Mutating a minibinder against a bacterial helix-turn-helix protein

The target is a DNA binding HTH domain-containing protein from Gammaproteobacteria.

Target sequence: MASPERQALLDALVRHRWQPGPAAQALGISRATLYRRVKQHGIEMPRAKREPACSSHGGNHGPAGSP

Starting binder sequence: SSLKERFDRAIDIILEHIMRAPLPKERSRRYFDFFDRLEKDPDSVTVSEVRRVERELLREVSPEDRAEISRPFAFILRFIEQRQ

Folding the sequences together gives this model.
């Protein structure tokens, strides 16, 4: 079972589309505290979307695992 | 975007690097505590403190990450100087 703190963090992050500022504000804590608790509880934050030139990632290291 | 929004964004960028970095808990906590104070009371933070934290963090991250956090630190320094 997840701890109440972990669940509250997750609920706030999901509700605010994983935006740290709004999520921290909803929880009444600072951004720094949010990030510290996220790291502490092993919550994986999604990364910001890449620019359209993302093909520099997809075309190179794939060893030919074509579908 | 407003100066506050850019200040908050600068802090978020650095915090994301600290969060992902494989740092000992005590060292991570010192960084998180510093940015907590900066966020809550920027007037209590000096230019010297920001530069010291920057130097320390730059030793802990990859060369690619160094470029990504230097710009946010430069913005934070300007933000603090404008409030003096």

All structures and outcomes here are computed, with each mutation's effect inferred from how a prediction model rates the interface.

What does Arg20→Asp, in the binder's first helix, do to the starting design? Predicted binding is greatly reduced. Arg20 sits near the like-charged target Arg47, and aspartate replaces that pairing with a salt bridge. This looks favorable, but the binder's Ile18 loses its backbone hydrogen bond to target Lys39, so the local gain may come with a poorer fit elsewhere. The starting design remains the reference for comparison.

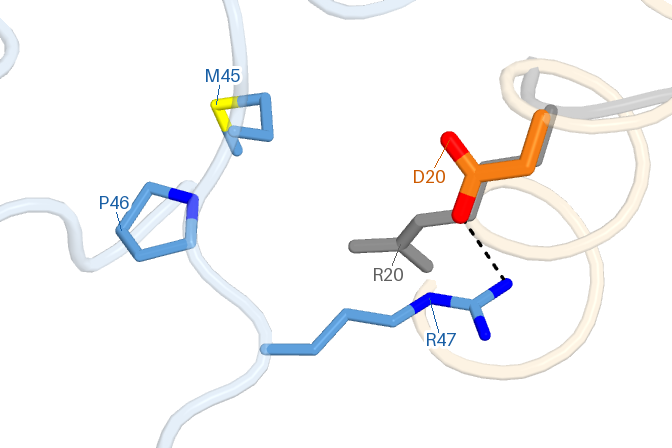
Arg20→Asp beside target Met45, Pro46 and Arg47, with the old side chain gray, the new one orange and target residues blue. These views use one predicted model apiece and draw its polar contacts as dashes; the description keeps to bonds found in a majority of the models.

How does Phe32→Asn, in the binder's second helix, fare? It sharply reduces predicted binding. The phenylalanine ring lies against target Tyr35, Arg36 and Lys39, whereas the small, polar asparagine only grazes target Ala32 and Arg36. The binder's Ile18 again loses its bond to target Lys39. The ring probably supplies nonpolar surface that asparagine cannot replace, and Phe32 stays.

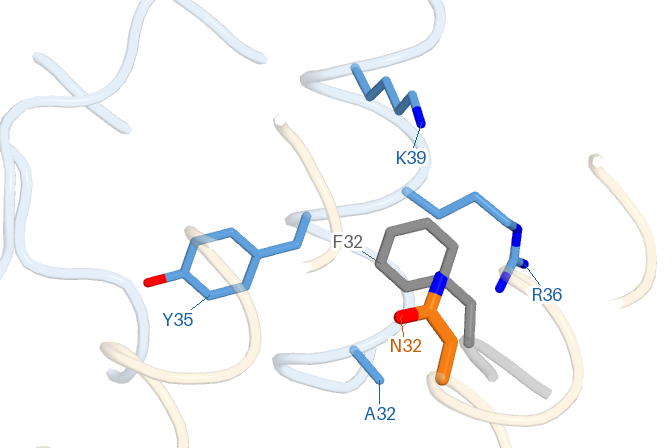
Phe32→Asn with target Ala32, Tyr35, Arg36 and Lys39.

What follows from Glu16→Tyr in the first helix? Predicted binding is improved. Glutamate touches and hydrogen-bonds to target Tyr35, while tyrosine rests against Pro46 and Arg47 in a target loop. An aromatic ring suits both proline and the long arginine side chain, which may outweigh the lost hydrogen bond. This design becomes the reference.

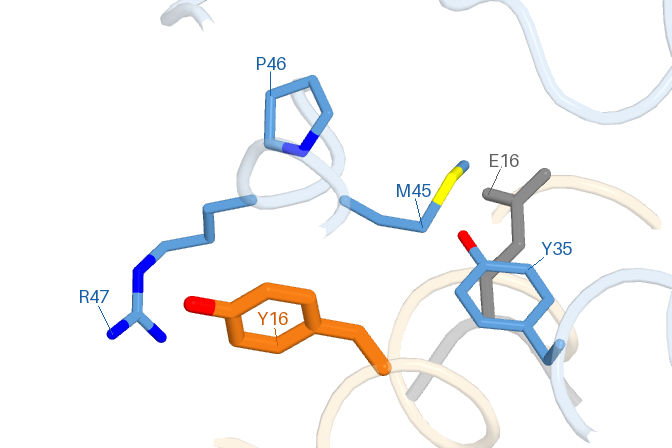
Glu16→Tyr with target Tyr35, Met45, Pro46 and Arg47.

What if Tyr16→Trp, Arg29→Glu and Phe32→Leu are made together? Predicted binding is heavily reduced. Tryptophan extends its contacts to target Met45 and hydrogen-bonds to the loop's backbone, and Glu29 removes a like-charge pairing with target Arg36. Leu32, however, keeps only target Arg36, and the binder's Ile18 and Ala21 lose their backbone bonds to target Lys39. Losing the ring at 32 is a plausible cause, though the mutations cannot be separated. None is kept.

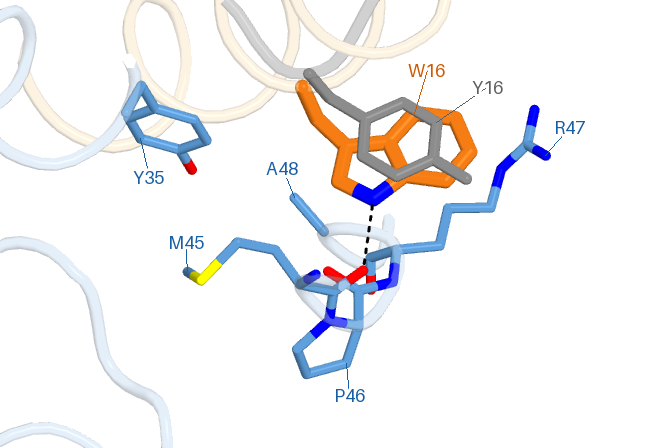
Tyr16→Trp with target Tyr35, Met45, Pro46, Arg47 and Ala48.

How do Asp8→Ile, Arg29→Ser and Asp36→Glu act in combination? They improve predicted binding. In the first helix, Ile8 gives up a salt bridge to target Arg31. In the second, Ser29 replaces a like-charge pairing with a hydrogen bond to target Arg36, and Glu36 trades a hydrogen bond to target Ser30 for packing against it and target Ala32. The binder's Asp33 and Glu39 gain salt bridges to target Arg36 and Arg31, respectively. Better charge matching may explain the result, but no single mutation can be credited. All three enter the new reference.

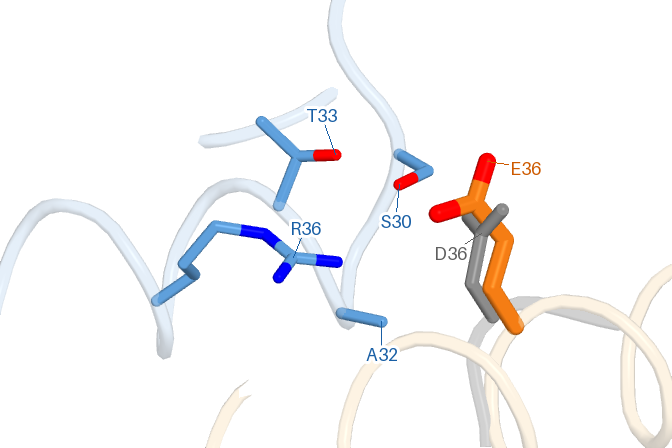
Asp36→Glu with target Ser30, Ala32, Thr33 and Arg36.

What is the effect of Phe32→Asp? Predicted binding is reduced by a wide margin. Aspartate forms a salt bridge with target Arg36 but leaves target Tyr35 and Lys39, and the binder's Ser29 and Asp33 lose their bonds to that arginine. A complementary charge seems a poor substitute for the ring's broad packing, so the reference stands.

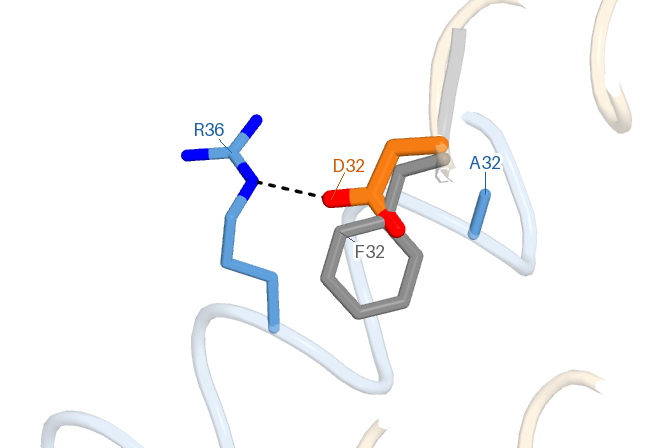
Phe32→Asp with target Ala32 and Arg36, the old binder overlaid on the new pose.

Does Ile13→Thr, in the first helix, make a difference? Predicted binding is essentially unchanged. Neither side chain makes lasting contact with the target, which probably explains the tolerance. The reference keeps isoleucine.

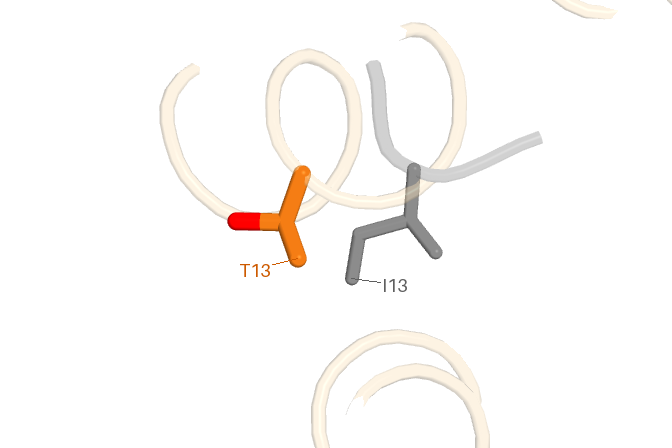
Ile13→Thr, with no target residue near enough to draw.

What happens when Ile13→Thr is joined by Met19→Ala and Ala74→Gly? Again predicted binding is about unchanged. Position 13 and position 74, in the fourth helix, have no consistent target contact. Met19, in the first helix, fits against target Tyr35, Val38, Lys39 and Met45, and alanine loses this packing while keeping the backbone hydrogen bond to target Lys39. The contacts do not explain why the loss costs so little. The design is not adopted.

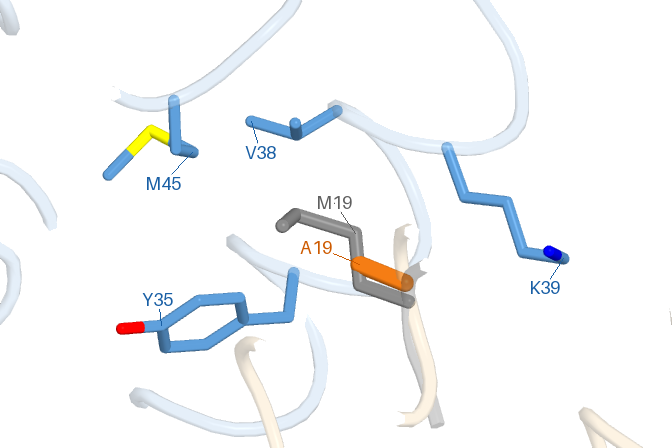
Met19→Ala with target Tyr35, Val38, Lys39 and Met45.

And Met19→Ala with Ile14→Val and Arg83→Asn? This too leaves predicted binding virtually unchanged. Positions 14 and 83 do not engage the target, and Ala19 retains its backbone bond. The binder's Glu36 gains a hydrogen bond to target Ser30 as its Asp12 loses one to target Tyr35. The reference is retained.

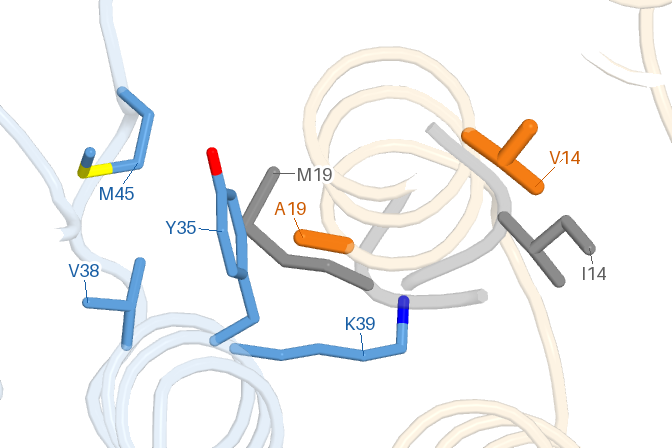
Met19→Ala and Ile14→Val with target Tyr35, Val38, Lys39 and Met45.

What comes of Ile18→Met, Ser28→Pro and Asp33→Glu? Predicted binding is reduced. Met18 lacks the backbone bond to target Lys39, Pro28 loses serine's contact with that lysine, and Glu33 does not keep the salt bridge to target Arg36. Proline could also strain the second helix. Any of these might contribute, and none is carried forward.

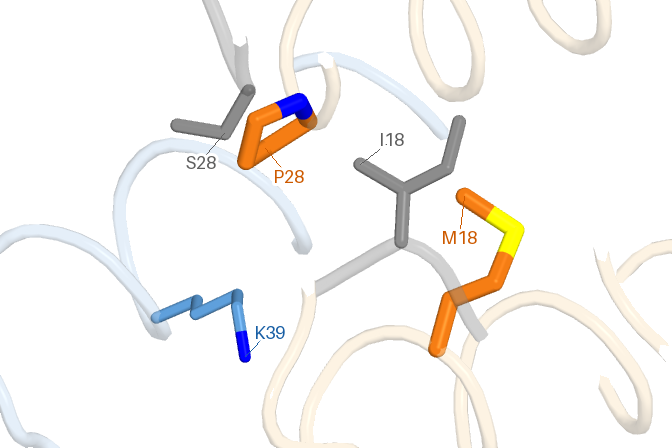
Ile18→Met and Ser28→Pro with target Lys39.

How does the binder respond to Tyr31→Leu in its second helix? Its predicted binding is practically unchanged. Unlike the neighboring Phe32, neither residue here holds a contact with the target, so this ring appears dispensable for the interface. The reference stays as it is.

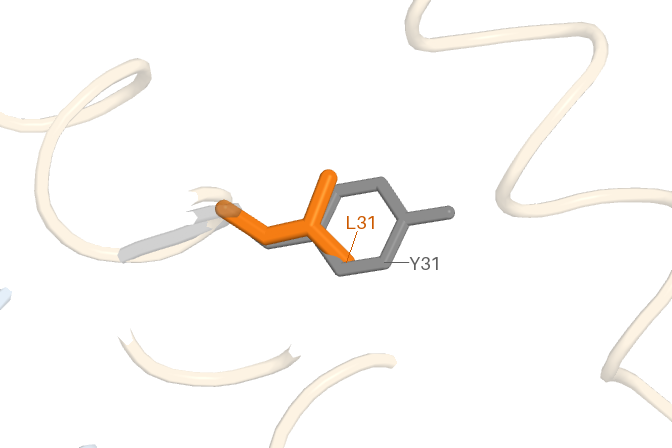
Tyr31→Leu, the old binder overlaid on the new pose, with no target residue in range.

What does Met19→Ala do alone? It leaves predicted binding much the same. The side-chain packing disappears, the backbone bond to target Lys39 persists, and the binder's Arg20 gains a salt bridge to target Glu44. With no other mutation to compensate, this suggests that methionine contributes less than its contacts imply. Alanine offers no gain, so Met19 remains.

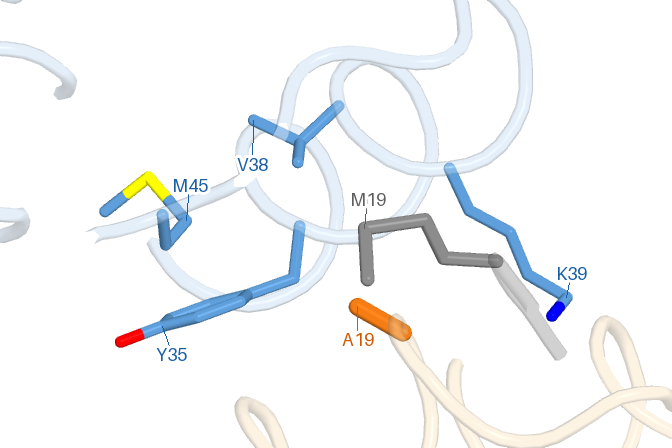
Met19→Ala alone, with target Tyr35, Val38, Lys39 and Met45.

What about Leu15→Asn, one helical turn away? Predicted binding is strongly reduced. Leucine nestles against target Arg31, Ala32 and Tyr35, while asparagine keeps only the tyrosine. A polar amide probably fits poorly against this largely nonpolar patch, which includes the arginine's hydrocarbon stem. Leu15 is kept.

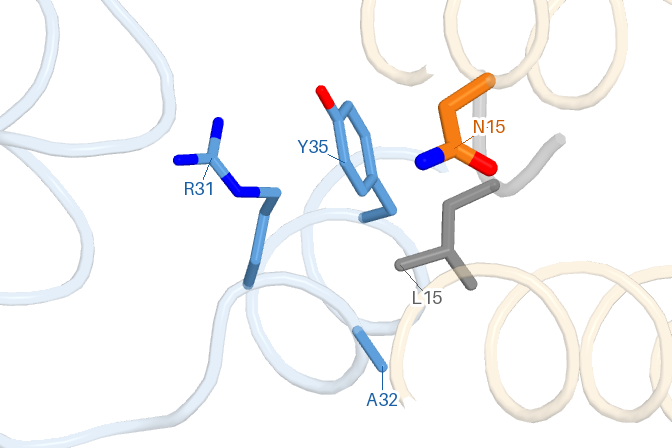
Leu15→Asn with target Arg31, Ala32 and Tyr35.

Where do Ala21→Leu, Lys25→Arg and Phe32→Leu lead? They reduce predicted binding severely. Leu21, in the loop after the first helix, loses its backbone bond to target Lys39, as do the binder's Ile18 and Met19. Arg25 drops a faint contact with target Gln40, and Leu32 reaches target Tyr35 and Arg36 but not Lys39. The loosened hold on that lysine may be responsible, although no one mutation can be blamed. The reference is not replaced.

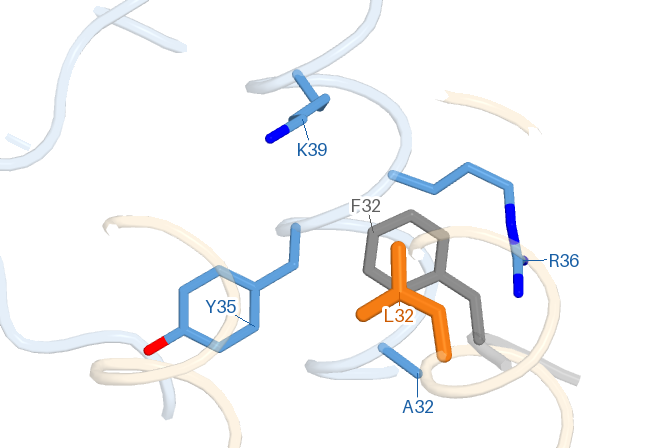
Phe32→Leu with target Ala32, Tyr35, Arg36 and Lys39.

How does a design with Leu15→Met, Ala21→Glu and Ser29→Pro compare? Its predicted binding is greatly reduced. Met15 touches the same target residues as leucine, and Glu21 keeps the backbone bond to target Lys39, but Pro29 loses the hydrogen bond to target Arg36. These modest changes hardly explain so large a drop. Proline may distort the second helix, or methionine may fit less well. The design is set aside.

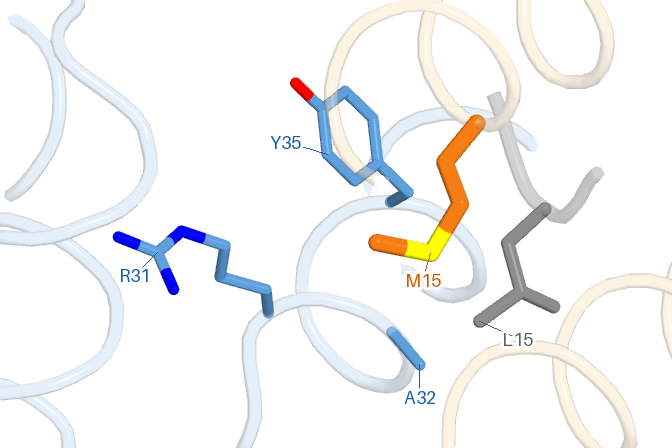
Leu15→Met with target Arg31, Ala32 and Tyr35.

What results from Ile8→Leu, Met19→Ala and Glu36→Asp? Predicted binding is roughly unchanged. Leu8 sits more fully against target Arg31, Ala19 sheds its packing as before, and Asp36 hydrogen-bonds to target Ser30 while still touching target Ala32. The conservative swaps at 8 and 36 appear tolerated in this combination, and the reference holds.

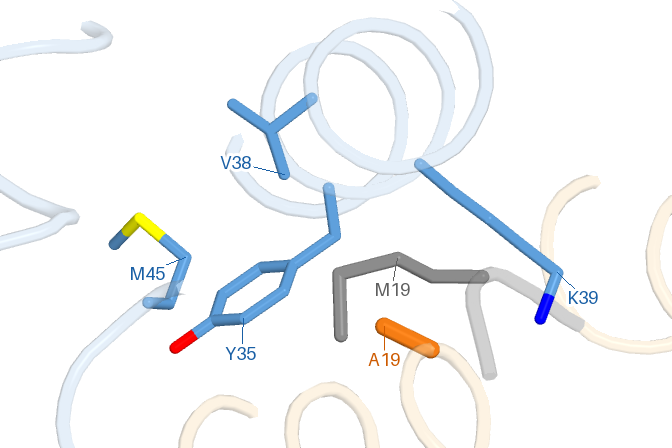
Met19→Ala with target Tyr35, Val38, Lys39 and Met45.

The best design overall carries Asp8→Ile, Glu16→Tyr, Arg29→Ser and Asp36→Glu. Its predicted binding is improved over the start, and its interface is modelled with confidence.

Final binder sequence: SSLKERFIRAIDIILYHIMRAPLPKERSSRYFDFFERLEKDPDSVTVSEVRRVERELLREVSPEDRAEISRPFAFILRFIEQRQ

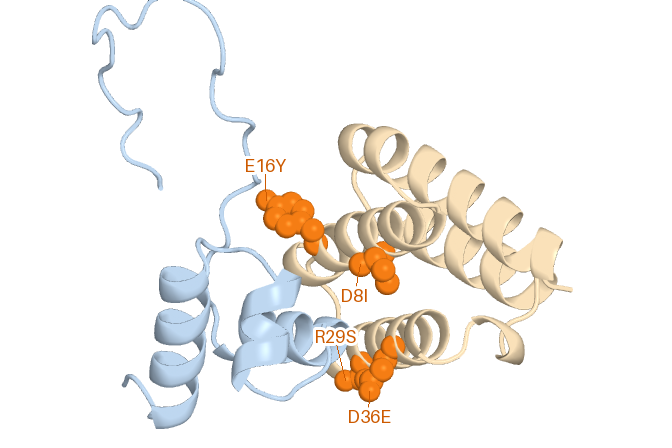
The final complex, with the target pale blue, the binder pale orange and the side chains that differ from the start as orange spheres.

For this target, the predictions favor a nonpolar core of binder Leu15 and Phe32 against the helix bearing target Arg31, Ala32, Tyr35, Arg36 and Lys39. They favor tyrosine over glutamate at binder position 16, beside target Arg47. Around the core, the best design places its acidic Asp12 and Glu39 by target Arg31, Asp33 by target Arg36 and Glu68 by target Arg47, with a small, polar Ser29 facing target Arg36. These roles were not tested singly. Binder positions 18, 19 and 21 hold target Lys39 through their backbone, and the side chain at 19 can be small.

The predictions argue against the polar replacements tried at binder positions 15 and 32, and against aspartate at 20 or 32 despite the salt bridges it forms. Leucine at 32 and proline at 28 or 29 also warrant caution, though they appear only alongside other mutations.